A tyrosine on a helix of the Schistosomatidae dynein light chain marked this binding site, with glutamates nearby and a loop and a valine-rich strand alongside. The starting nanobody met the helix with CDR1 and CDR2 and paired with the strand through CDR3. All structures and binding effects here were computed, not measured, and may be mistaken.

Target: MTSSDNKLVAVVKYVDMPEEMQNDAVELCYQGMEKFGEECKIATYLKKEFDNRYGKHWHCVVGKSFGSYISHEENKFIFFHLNDYYVILYKAG

Starting nanobody: QVQLVESGGGLVQAGGSLRLSCAASGFTYSNNNMGWYRQAPGKQRELVAAIAFSTYIKYGDSVKGRFTISRGNAKNTVYLQMNSLSVEDTAVYYCARLRVDFFDVSDESSYDYWGQGTQVTVSS

In silico complex, binder last:
Amino acid sequence: MTSSDNKLVAVVKYVDMPEEMQNDAVELCYQGMEKFGEECKIATYLKKEFDNRYGKHWHCVVGKSFGSYISHEENKFIFFHLNDYYVILYKAG
Amino acid sequence: QVQLVESGGGLVQAGGSLRLSCAASGFTYSNNNMGWYRQAPGKQRELVAAIAFSTYIKYGDSVKGRFTISRGNAKNTVYLQMNSLSVEDTAVYYCARLRVDFFDVSDESSYDYWGQGTQVTVSS
Repeated sequence: MTSSDNKLVAVVKYVDMPEEMQNDAVELCYQGMEKFGEECKIATYLKKEFDNRYGKHWHCVVGKSFGSYISHEENKFIFFHLNDYYVILYKAG
Repeated sequence: QVQLVESGGGLVQAGGSLRLSCAASGFTYSNNNMGWYRQAPGKQRELVAAIAFSTYIKYGDSVKGRFTISRGNAKNTVYLQMNSLSVEDTAVYYCARLRVDFFDVSDESSYDYWGQGTQVTVSS
């Protein structure tokens, strides 16, 4: 179900990740927002789906405001926002 | 090579219907976020409809309730079903793809690939 406001703005802030994975991350974030609405549940959804698609040891943070500094595997990090939800998603370990 | 090819335009009487198709090729992934824009002579190009991700759809105000955007079985194909056409719908219709790294579906600059356009002419 689409929002009655029908606004969709996506911005990739920093990326070390193939374009296909970038699309997956933003798409799964949108799905999580529509299904759950809670940051923790959105993060769980992204992490579990990326583990399933791209191998284990993905980590995800979703919020409105946070700082981070992360060591990650090459080609396995994205920082983006979709509307007012800010997301990091990365593989480490 | 990325290509977007529109088809289905033509001449139609007011009150009639047309279905436009956009076939996208040359992309490395299966899900493309797409929009239809139109430009009438002497006017700025305007959003008609956009479809993104699994379920997001947005329509321009002047076409709500009359036009429907959808995807084909191949996710690189989008359709625009245009019903209850009037002379004000006469324009060149363009298919376009949203950028991966930044987009606002209502912002023309968010689209990085554009088709050649297909003419729709509605006669009174």

Numbering is sequential along each chain, not an antibody scheme. Each step altered the reference, the best design up to that point.

## Step 1: F53W and F102P

The binder's Phe53 nestled among target Leu8, Val26, Glu27 and Tyr30, while its Phe102 lay against target Val11. The modelled interaction got far weaker, and no reliable pose emerged. Tryptophan may have been too bulky, or proline may have distorted the paired CDR3 backbone.

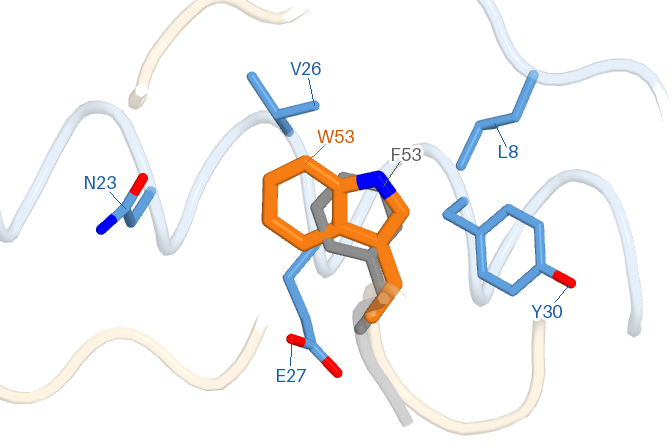
F53W overlaid on the earlier pose near target Leu8, Val26, Glu27 and Tyr30, with the old side chain gray, the new orange and the target blue. These views use one predicted model apiece and draw its polar contacts as dashes; the text follows the consensus of the predictions, so the two can differ.

## Step 2: K58Y and D101T

Binder Lys58 grazed target Asn6, and Asp101 shared a backbone hydrogen bond with target Val12. This pair scored below the reference. Tyr58 rested on target Lys7 and Thr101 on Val12, but the Val12 bond disappeared, as did one from binder Ile57 to Asn6. Those losses may have outweighed the new packing.

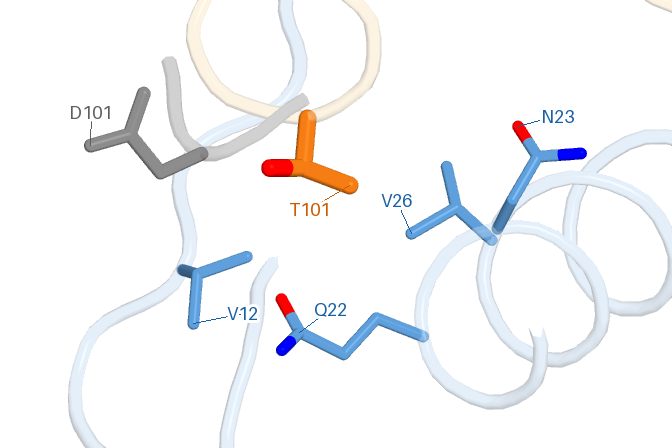
D101T beside target Val12, Gln22, Asn23 and Val26.

## Step 3: T55L and Y56E

In CDR2, Thr55 brushed target Tyr30, while Tyr56 lay against target Asn6, Lys7, Leu8 and Tyr30 and hydrogen-bonded to the Asn6 backbone. The changes were predicted to diminish binding greatly. The binder could not be placed confidently, perhaps because charged glutamate was a poor substitute for a well-packed ring.

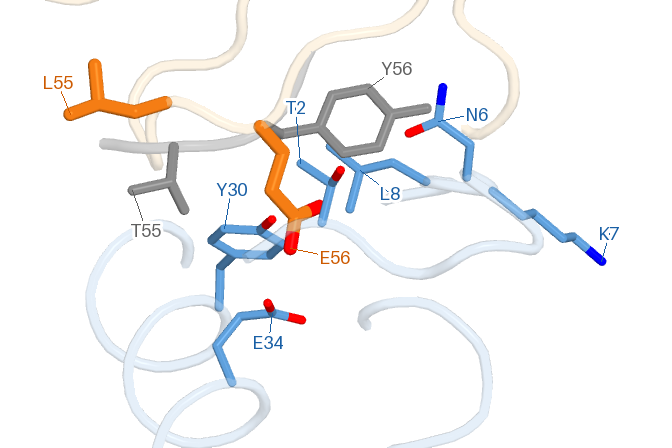
Y56E and T55L overlaid on the earlier pose near target Asn6, Leu8, Tyr30 and Glu34.

## Step 4: T28R and V105W

Thr28 in CDR1 just reached target Glu19, and Val105 in CDR3 leaned on target Leu8. The modelled interaction got weaker. With the pose uncertain, contacts offered no explanation, though tryptophan may have crowded Leu8.

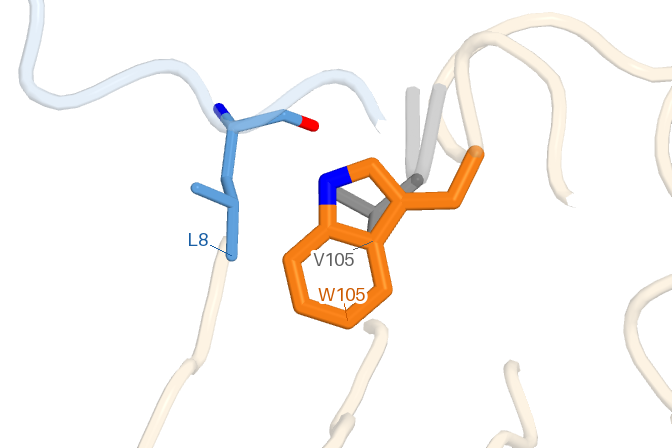
V105W next to target Leu8.

## Step 5: Y29K and D101Y

Binder Tyr29 covered target Glu19, Glu20 and Asn23, while Asp101 held its backbone bond to target Val12. The variant scored about level with the reference and was not kept. Lys29 found no lasting partner, whereas Tyr101 packed against Val12 and target Gln22, hydrogen-bonding to the latter. A loss in one loop may have cancelled a gain in the other.

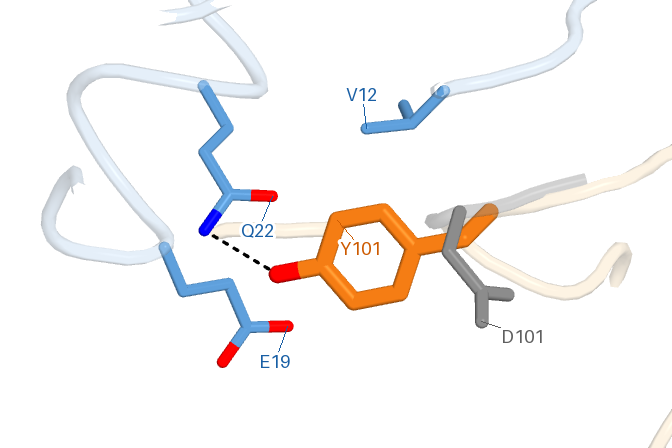
D101Y among target Val12, Glu19 and Gln22.

## Step 6: A52S and V100Y

The binder's Ala52 lightly touched target Leu8, and its Val100 sat against target Asn23. Together the changes scored far below the reference, leaving no trustworthy pose. Tyrosine may not have fitted against the helix, although the more polar serine could also have contributed.

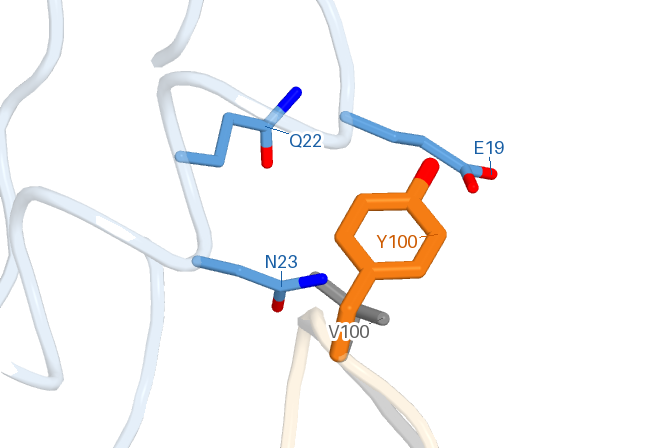
V100Y facing target Glu19, Gln22 and Asn23.

## Step 7: I57T and D101S

Both old residues made hydrogen bonds through their backbones, Ile57 to target Asn6 and Asp101 to target Val12. The modelled interaction got stronger, and this variant became the reference. Thr57 only skimmed Asn6, while Ser101 kept the Val12 bond and added one to target Gln22. Removing a negative charge near an acidic helix may have helped, but neither change was tested alone.

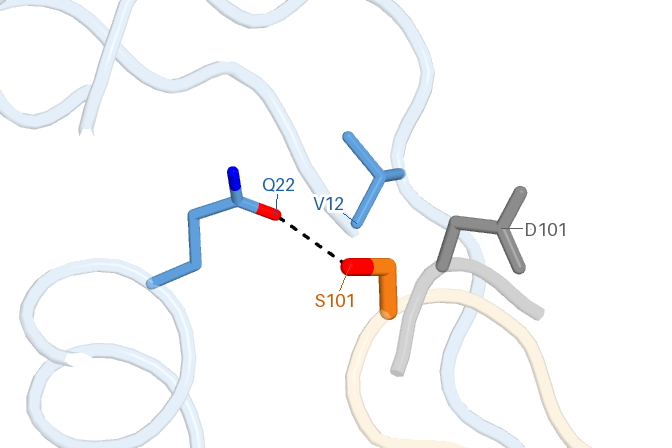
D101S with target Val12 and Gln22.

## Step 8: Y56F

Binder Tyr56 now contacted target Asn6, Leu8 and Tyr30, still bonding to the Asn6 backbone. Removing its hydroxyl left predicted binding about the same, so tyrosine stayed. Phe56 lost that bond but kept the packing, reached target Lys7 and made a backbone hydrogen bond to Tyr30. The ring probably mattered more than the hydroxyl.

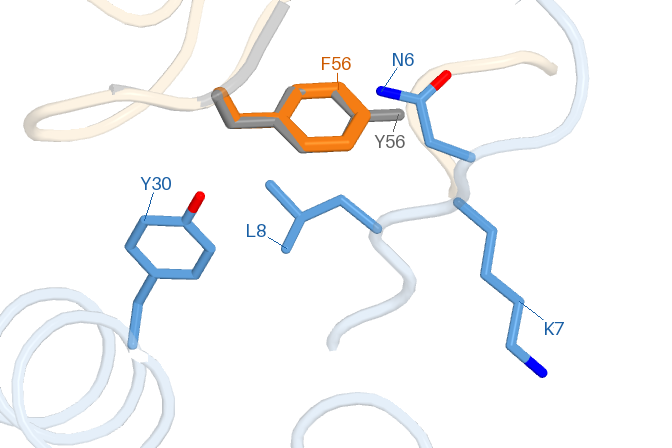
Y56F among target Asn6, Lys7, Leu8 and Tyr30.

## Step 9: S101V

The binder's Ser101 hydrogen-bonded to target Val12 and Gln22. Valine scored roughly even with it and was not adopted. Both bonds vanished, but Val101 and Phe102 packed against Val12, and Phe102 gained a backbone bond to target Ala10. These new contacts apparently made up for the old.

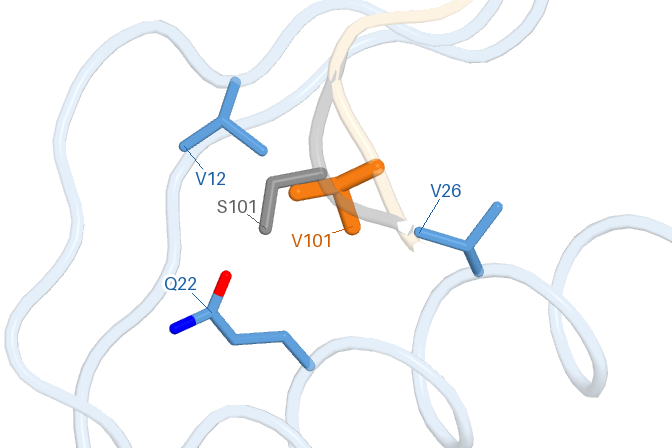
S101V near target Val12, Gln22 and Val26.

## Step 10: S54K and Y56L

Ser54 of the binder made glancing contact with target Glu27, Gln31 and Tyr30, while Tyr56 bridged Tyr30 and the target's loop. The modelled interaction became much weaker, with no dependable pose. Lysine may have lacked room despite the nearby glutamate, and leucine may have failed to replace a flat ring.

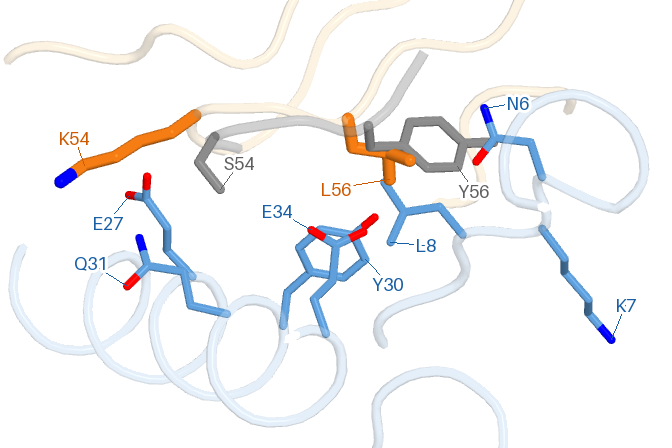
Y56L and S54K near target Asn6, Leu8, Glu27, Tyr30 and Gln31.

## Step 11: T55H and F102E

In this reference, binder Thr55 hydrogen-bonded to target Glu34, and Phe102 covered target Val11. The pair was predicted to diminish binding sharply, and its placement was uncertain. Glutamate was probably a poor partner for nonpolar valine, and histidine may have disrupted the Glu34 bond.

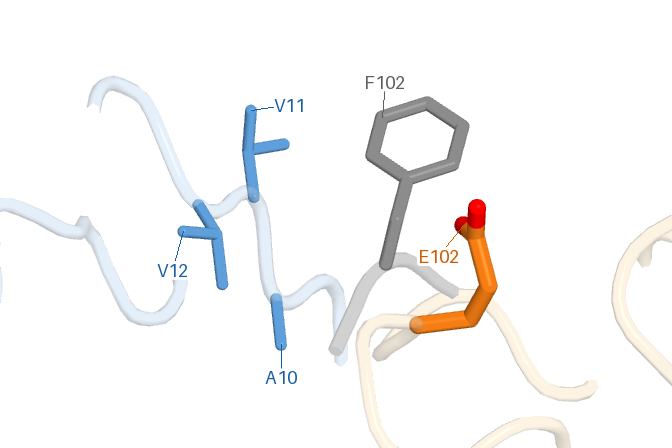
F102E overlaid on the earlier pose beside target Ala10, Val11 and Val12.

## Step 12: F103L

Binder Phe103 pressed against target Leu8 and Ala10 and paired with the Ala10 backbone. Leucine scored above the reference and was carried forward. It retained the backbone bond but lost the packing, and binder Val105 lost its contacts with Leu8. The contacts did not explain the gain; perhaps a smaller side chain simply fitted more easily.

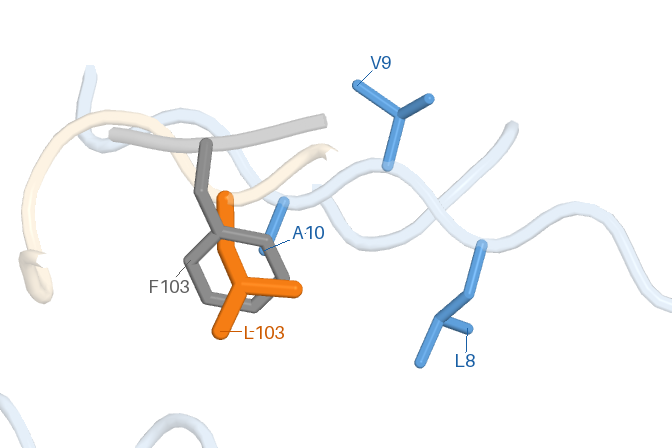
F103L alongside target Leu8, Val9 and Ala10.

## Step 13: S30D and F102Y

Ser30 in CDR1 had no consistent target contact, and Phe102 in CDR3 rested on target Val11. These changes were predicted to boost binding, and both joined the reference. Asp30 still had no steady partner, Tyr102 stayed on Val11, and binder Val100 gained contact with target Glu19. The loops may have settled differently, though the credit could not be divided between the changes.

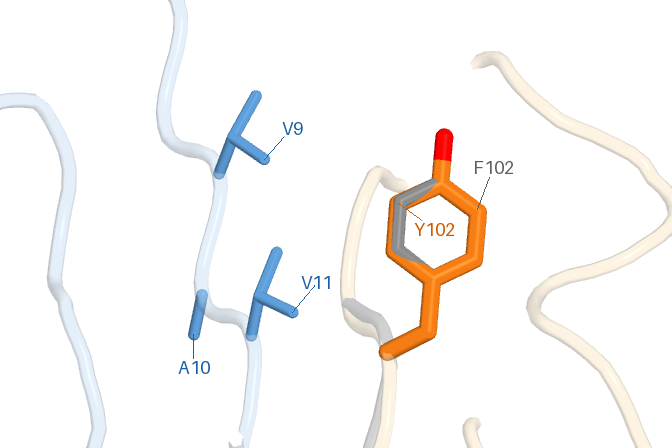
F102Y beside target Val9, Ala10 and Val11.

## Step 14: Y56T

The binder's Tyr56 still spanned target Asn6, Leu8 and Tyr30. With threonine there, the design scored far below the reference and had no convincing pose. This single change suggested that the site needed an aromatic ring, consistent with the tolerated phenylalanine and the setbacks involving glutamate and leucine.

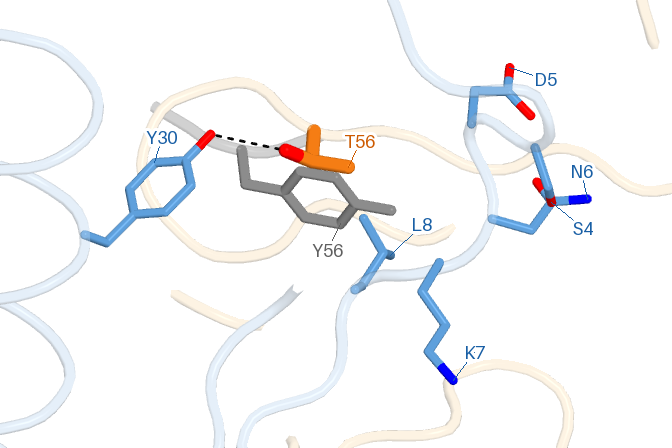
Y56T near target Asn6, Lys7, Leu8 and Tyr30.

## Step 15: L103Y

Binder Leu103 was paired with the backbone of target Ala10. Tyrosine made the modelled interaction weaker. Tyr103 lay on target Val11 without the Ala10 bond. Elsewhere, binder Phe53 reached target Leu82, while Thr57 lost target Ser3 and Val100 lost target Asn23. The larger ring seemed to shift the binder, in keeping with leucine's earlier edge over phenylalanine.

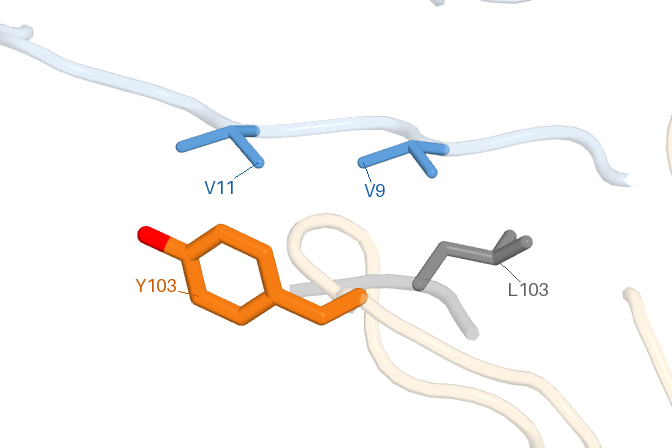
L103Y near target Val9 and Val11, with the old binder overlaid on the new pose.

## Step 16: S54M and D104G

The backbone of binder Ser54 hydrogen-bonded to target Glu27, and Asp104 leaned on target Val9. Predicted binding diminished greatly, and no pose was reliable. Methionine may have crowded the helix, as lysine may have done earlier, or glycine may have loosened CDR3.

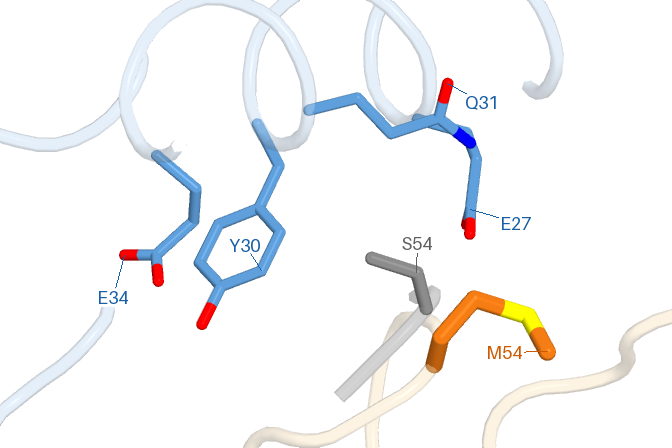
S54M facing target Glu27, Tyr30, Gln31 and Glu34.

## The design and its lessons

The best design carried S30D, I57T, D101S, F102Y and F103L. It scored far above the start, with a confidently predicted interface.

Final nanobody: QVQLVESGGGLVQAGGSLRLSCAASGFTYDNNNMGWYRQAPGKQRELVAAIAFSTYTKYGDSVKGRFTISRGNAKNTVYLQMNSLSVEDTAVYYCARLRVSYLDVSDESSYDYWGQGTQVTVSS

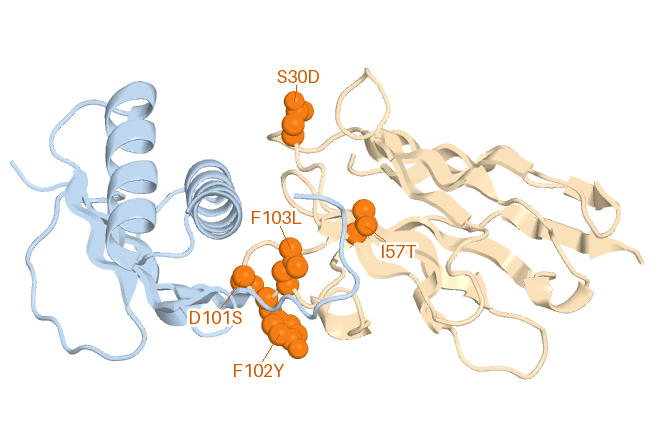
The whole final complex, with the target pale blue, the binder pale orange and side chains that differ from the start as orange spheres.

The predictions favored a binder that held both helix and strand. On the helix side, binder Tyr29 covered target Glu19, Glu20 and Asn23, while Phe53 and Tyr56 gathered around target Leu8 and Tyr30. The clearest need was an aromatic ring at binder position 56, either tyrosine or phenylalanine. Its small polar neighbors Ser54, Thr55 and Thr57 supplied hydrogen bonds.

Along the strand, the predictions favored CDR3 backbone pairing with target Ala10 and Val12. That went with a small uncharged residue at binder position 101, an aromatic at 102 over target Val11, and leucine rather than a ring at 103.

They argued most directly against removing the ring at 56 or placing tyrosine at 103. Extra bulk at 53, 54, 55, 100 or 105, proline or glutamate at 102, and glycine at 104 also looked best avoided, though each was tested only alongside another change.